The binder covered a helical surface on a GatB/YqeY domain-containing protein from Breoghania sp. Leucine and alanine side chains formed a nonpolar strip there, bordered by arginines and acidic residues. Every structure and binding effect described here was predicted by computation, not measured.

Target sequence: MRTRLNAALAEAVENQDKRRAATLRLMLAAINDRADSIRTQGRDGLSTEEILEILHKMVQQREISAAEYENSGQIDLAQQERDEASIILEFLPKQLDEADTEAACQAVVDELGCKGLRDMGRTMAVLRERYEGQMDFTRASCVVKSLLH

The starting design was a 63-residue helical minibinder: MEFTPRQKEMIFYGIYLAKEEMPEVDNEELKKKFYEFAEKRPERVTGNPEEMEELVKEFLEEQ

This is the structural model for those sequences.
């Protein structure tokens, strides 16, 4: 991921795309800060999942800010926040909506032959392996619990 | 004083920019100095990258 972001930043700078370059720098800055914090705790680098969580959080913040700007009639500022979010979304995997999430959870439960809540850990491990960065695993755990009930 | 989540992002952005200009400085020292500089000027920590670039320039001139 970081190599991909650095390449995109170099291209944005070369093309004189100031908004895109600033957004890519913001993404790298947030990732680098988390990596520094993890290293202080004795861990070695960020996982892909941790990077994607950072980027998702950044998108959510921009969506919140855009809604606030719209509510105050500042449409140009709202659009600027959405433009930044759109750039960040280019680097996130395609997100499963609620229906696709439920279908994926059902498919994994069926594939593994899971029958009860004791199978929860095994089910979630497969979901994390297959859908890293595409799924809200807090929501998915709720769906799986209802399926294994 | 606590910065908002958006302000914290912009502070990390500022540190990233300062590091590009001062790669020889220890990362933790640079973070601490920039954070202290920004805390004295919280109104300057905005969501506008150009305004943050100005703040970083002022920071670097004091270093």
């Amino acid at each position: 991921m970081r190599t991909r972001l650095n390449a995109a930043l170099a291209e944005a700078v070369e093309n004189q795309d100031k908004r895109r370059a600033a957004t890519l720098r913001l993404m790298l800055a947030a990732i680098n800060d988390r990596a520094d914090s993890i290293r202080t705790q004795g861990r070695d680098g960020l996982s892909t999942e941790e990077i994607l969580e950072i980027l998702h959080k950044m998108v959510q913040q921009r969506e919140i800010s855009a809604a606030e700007y719209e509510n105050s009639g500042q449409i140009d500022l709202a659009q600027q926040e959405r433009d930044e979010a759109s750039i960040i979304l280019e680097f996130l995997p395609k997100q499963l909506d609620e229906a696709d999430t439920e279908a994926a959870c059902q498919a994994v439960v069926d594939e593994l032959g899971c029958k009860g809540l004791r199978d929860m850990g095994r089910t979630m491990a497969v979901l994390r392996e297959r859908y890293e960065g595409q799924m809200d695993f807090t929501r998915a755990s709720c769906v799986v619990k209802s399926l294994l009930h | 004083m606590e910065f908002t989540p958006r302000q914290k992002e912009m502070i990390f952005y500022g540190i990233y920019l300062a590091k590009e200009e001062m790669p020889e400085v220890d990362n933790e020292e640079l973070k601490k100095k920039f954070y202290e500089f920004a805390e004295k000027r919280p109104e300057r920590v905005t969501g506008n990258p150009e305004e943050m670039e100005e703040l970083v320039k002022e920071f670097l001139e004091e270093q």

Its first helix laid M10, F12, Y13 and Y16 against the target's stretch from R25 to D33, while its R6, E9, E20 and K31 formed salt bridges. Each mutant was made from, and compared with, the best design so far, called the reference. All substitutions were in the binder.

## Mutant 1

E9->L removed a salt bridge to the target's R62, and Y16->F took the hydroxyl from a ring lying against the target's R25, L28 and A29. My read on the pair was a probable loss in predicted affinity. The mutant could not be placed reliably on the target. The lost charge, the lost hydroxyl or both may have mattered.

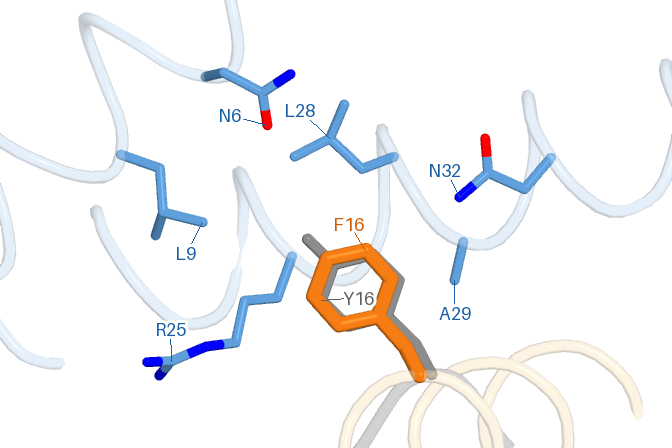
Y16->F near target residues R25, L28 and A29, with the old side chain gray, the new one orange and the target's residues blue. Only one of the repeated predictions is pictured each time, with dashes for its possible hydrogen bonds; the description keeps to bonds found in a majority of the models.

## Mutant 2

E9->S replaced the partner of the target's R62, while Y16->W enlarged the ring over the target's R25, L28 and A29. I would call this a setback for modelled binding. Again no dependable pose emerged. Serine cannot supply the negative charge, and tryptophan may have fitted poorly, but their effects could not be separated.

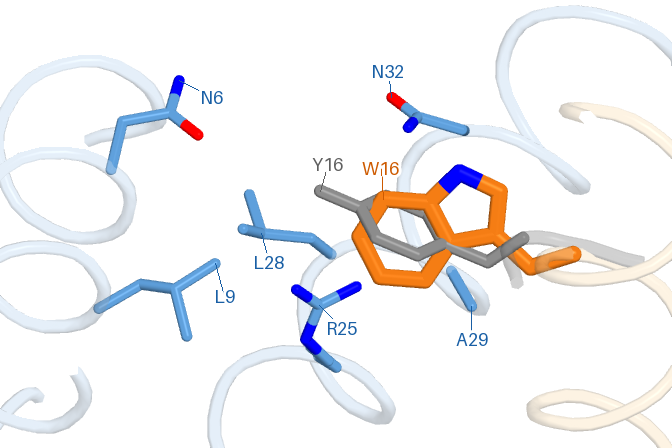
Y16->W near target residues R25, L28 and A29.

## Mutant 3

F12->L changed a ring that rested on the target's A29 and D33. This substitution strengthened predicted binding, and the mutant became the reference. Leucine kept contact with D33, and the binder's N27 gained a hydrogen bond to the target's D36. Removing the bulky ring may have let the two proteins settle together more comfortably.

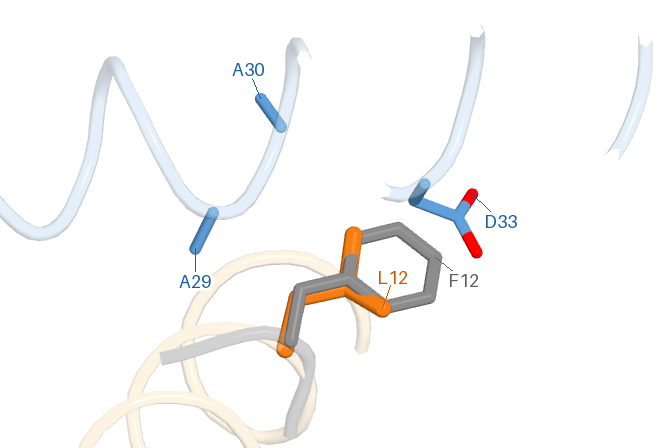
F12->L beside target residues A29, A30 and D33.

## Mutant 4

L12->V shortened the side chain against the target's D33, and E20->R reversed a charge paired with the target's R25. The calculations suggested no real difference in affinity, so the reference stayed. Valine touched the target's A29 and D33, while the new arginine faced the like charge of R25. The binder's R6 gained packing against the target's R62, and its Y13 lost the target's A22. The salt bridge at position 20 appeared dispensable.

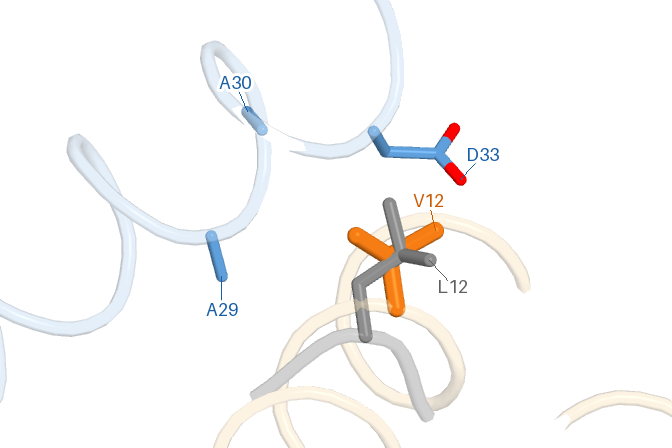
L12->V beside target residues A29, A30 and D33.

## Mutant 5

E28->R reversed a charge in the second helix that had no lasting contact with the target in the reference. I would call it neutral for predicted binding, and it was not kept. Arginine found no steady partner either, which probably explained the indifference. A salt bridge between the binder's K31 and the target's D36 disappeared without evident cost.

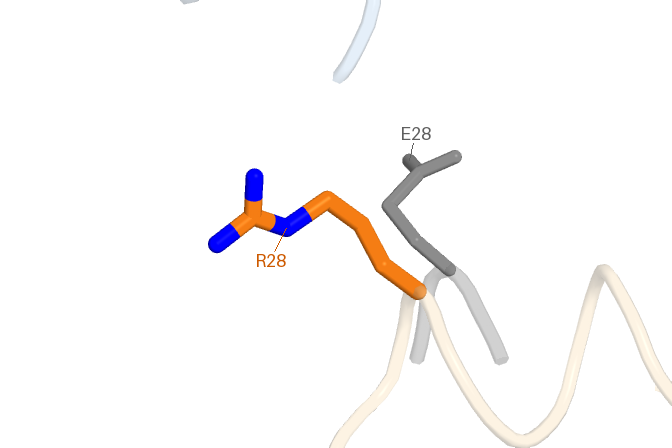
E28->R, with no target residue close enough to be drawn.

## Mutant 6

R6->V removed salt bridges to the target's E81 and E84. L12->R put a charge against the target's D33, and Y13->D replaced a ring spanning the target's A22, R25 and L26. Together they greatly weakened predicted binding. No credible pose remained. Losing the bridges and placing a carboxylate on nonpolar surface were both plausible causes, though neither was isolated.

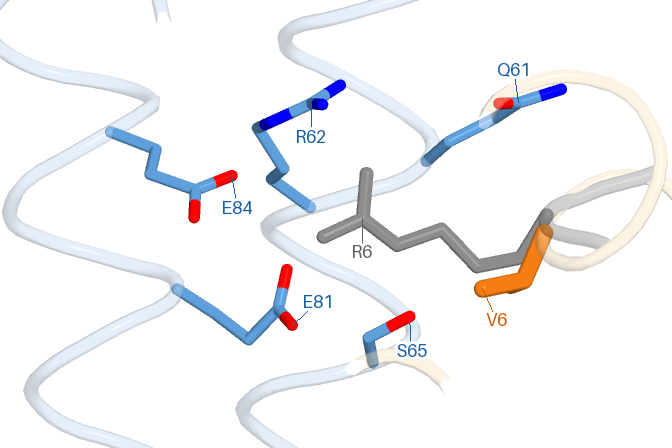
R6->V, laid onto the earlier design's pose, near target residues R62, E81 and E84.

## Mutant 7

R6->P removed the arginine paired with the target's E81 and E84, while P49->K replaced a third-helix proline resting on the target's A22. My reading was that computed affinity hardly moved, and the reference stood.

The new proline only grazed the target's Q61, but the lysine lay along the target's A22 and L26 and formed a salt bridge with E84. The binder's E9 and Y16 added contacts with the target's L26 and L9, respectively, while its N27 lost the hydrogen bond. Lysine may have taken over the arginine's role from another helix.

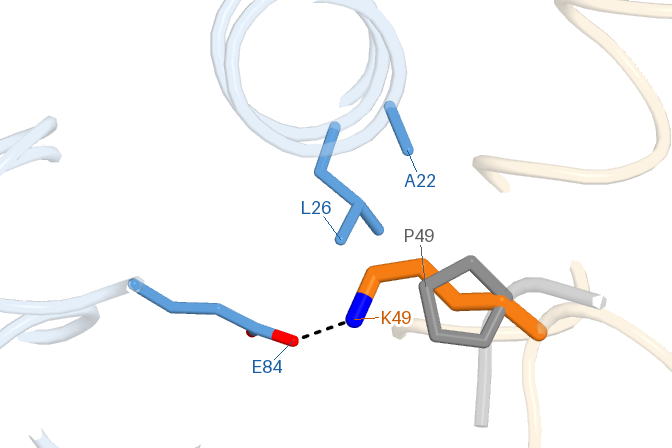
P49->K near target residues A22, L26 and E84.

## Mutant 8

L12->R replaced the leucine on the target's D33, alongside A18->L and N48->I at positions with no steady target contact. The trio counted as neutral for modelled binding and was set aside. Arginine lay against the target's A29 and formed a salt bridge with D33, while the other two stayed out of contact. The binder's R6 lost its bridge to the target's E81, perhaps offsetting the new one. Arginine at position 12 alone thus seemed unlikely to explain mutant 6.

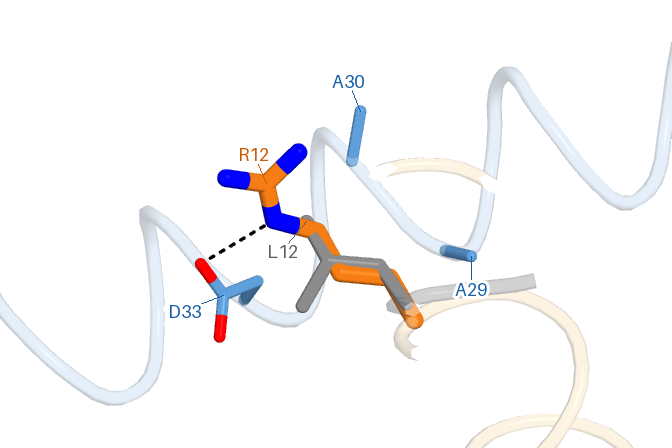
L12->R beside target residues A29, A30 and D33.

## Mutant 9

M10->I put a branched side chain in place of the methionine against the target's L26. The substitution left predicted binding as it was, and methionine was retained. Isoleucine only brushed L26, suggesting that close packing here contributed little.

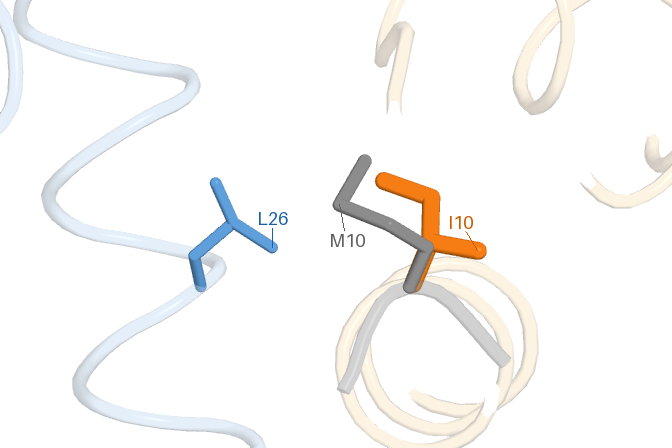
M10->I next to target residue L26.

## Mutant 10

E9->L removed the salt bridge to the target's R62, and G47->I added bulk to a loop that skimmed the target's E84. I read the result as a drop in predicted affinity. Leucine packed against the target's L26, isoleucine lightly touched the target's Y69, and the binder's N27 lost its hydrogen bond. As in mutants 1 and 2, a decline accompanied the loss of glutamate, suggesting that the charge pair mattered, although replacing the flexible glycine could also have contributed.

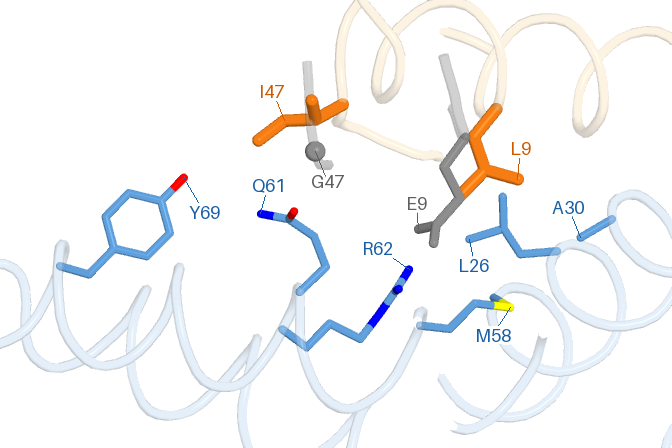
E9->L and G47->I, with target residues including L26, R62 and Y69.

## Mutant 11

R6->E and E9->K reversed the charges paired with the target's E81 and E84 and with its R62, respectively. Y16->K replaced the ring over the target's R25, L28 and A29. I would call this a heavy loss for computed binding. The mutant found no reliable placement. In the former pose, all three new side chains would have approached like charges, so repulsion and lost aromatic packing were likely causes.

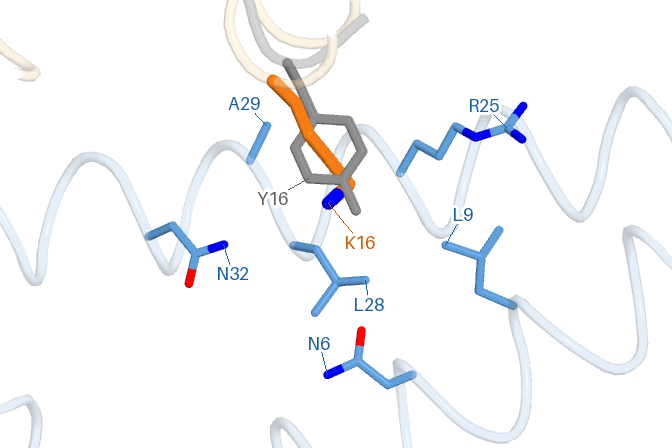
Y16->K near target residues R25, L28 and A29.

## Mutant 12

P5->Y replaced a first-helix proline that just reached the target's Q61, and Y35->E changed a second-helix residue with no steady target contact. The pair strengthened predicted binding and both entered the reference. The new tyrosine lay against the target's K57 and Q61, while the glutamate stayed clear. The binder's R6 and K31 lost bridges to the target's E81 and D36, respectively. A broad ring can cover the carbon stems of polar side chains, which may explain the gain, though Y35->E could have helped indirectly.

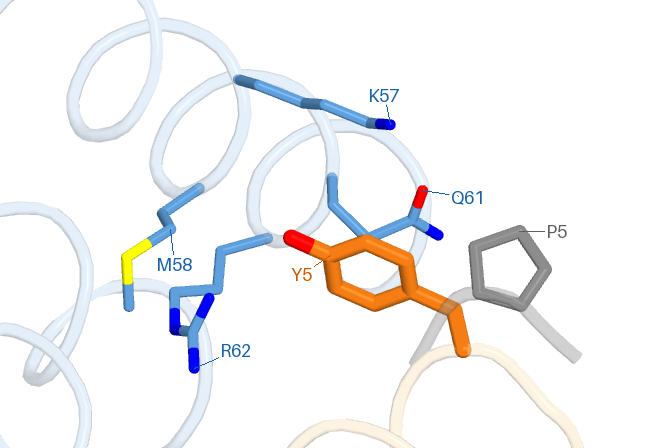
P5->Y near target residues K57, M58, Q61 and R62.

## Mutant 13

F3->Y and V25->I made small additions to two loop residues, neither in steady contact with the target. My read was a gain in predicted affinity, and this mutant became the reference. Neither new side chain engaged the target, so the contacts did not explain the improvement.

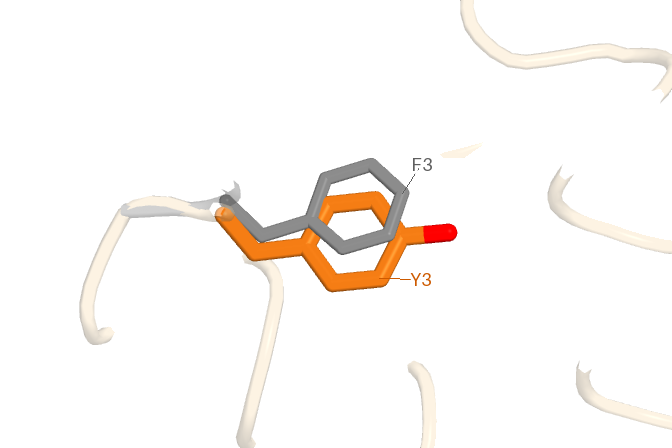
F3->Y, with no target residue close enough to be drawn.

## Mutant 14

R6->M removed the charge paired with the target's E84, and N27->L replaced an amide that by then only grazed the target's D36. The pair proved a major setback for modelled binding. Neither new residue held a contact. The binder's Y16 left the target's R25 and L28 for its N32. The binder's K31 regained a bridge to D36, but its E28 came near that same acid. Unlike mutant 7, this one supplied no replacement charge for E84, which may have let the interface slip.

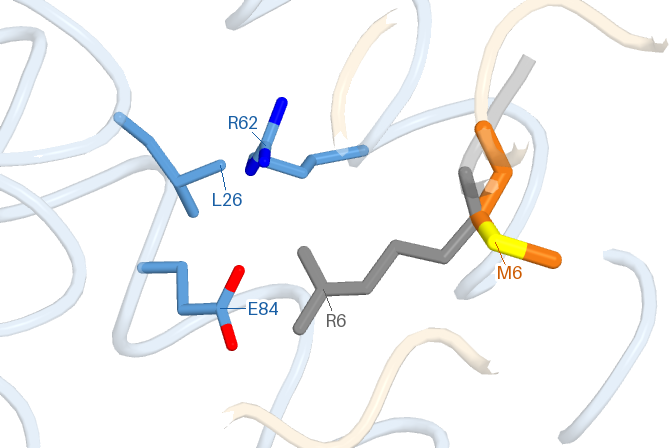
R6->M near target residues L26, R62 and E84.

## Mutant 15

E20->Q neutralized the partner of the target's R25. E28->R and E51->D changed residues in the second and third helices that had no steady target contact. Together they strengthened predicted binding, and all were carried forward.

Glutamine and aspartate held no contacts, and arginine merely brushed the target's T40. The binder's N27 packed against the target's D36 and recovered its hydrogen bond, while the binder's L17 lost contact with R25. Less negative charge near D36 may have helped, but E28->R alone had been neutral earlier, so no single substitution could be credited.

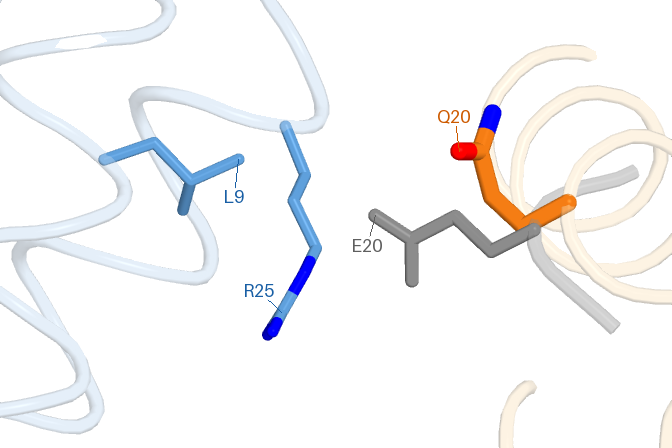
E20->Q near target residues L9 and R25.

## Mutant 16

R6->S and K31->Y removed salt bridges to the target's E84 and D33, respectively. I read this as a steep fall in predicted affinity. Serine held no contact, and although tyrosine packed on D33 and hydrogen-bonded to it, the binder shifted. Its Y5, M10 and L12 left the target's Q61, L26 and A29, while its T4 met the target's Y69 and E81 and its Y5 moved to the target's A22. The two charge pairs had probably helped hold the binder in register.

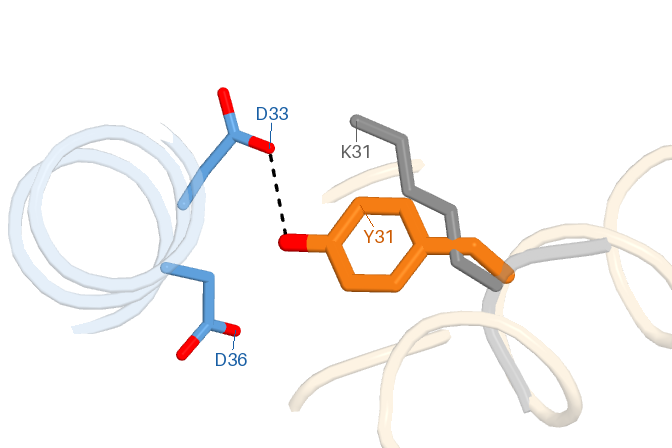
K31->Y beside target residues D33 and D36.

## What the target favored

Mutant 15 was the best design overall, with a confidently modelled interface and far better predicted binding than the start. It carried F3->Y, P5->Y, F12->L, E20->Q, V25->I, E28->R, Y35->E and E51->D.

Final sequence: MEYTYRQKEMILYGIYLAKQEMPEIDNRELKKKFEEFAEKRPERVTGNPEDMEELVKEFLEEQ

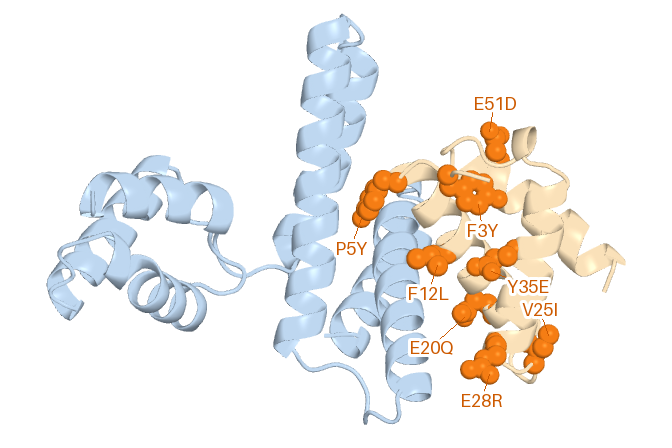
The final complex, with the target pale blue, the binder pale orange and the side chains that differ from the start as orange spheres.

The predictions favored a nonpolar center on the binder's first helix, with Y13 and Y16 covering the target's A22, R25, L26, L28 and A29. Every mutant that replaced either tyrosine fared worse, though always with other substitutions present. Leucine surpassed phenylalanine at binder position 12, where valine and arginine were also tolerated in combinations. Position 10 accepted methionine or isoleucine, and the favored designs had tyrosine at position 5, against the target's Q61.

Around that center, the predictions favored a positive side chain reaching the target's E84, from binder position 6 or possibly 49, and glutamate at position 9 facing the target's R62. The best design also paired its K31 with the target's D33 and its N27 with the target's D36, but did without a salt bridge to R25. The changes to avoid were those that left the target's E84 or R62 without an opposite charge, or put charged residues in place of the central tyrosines.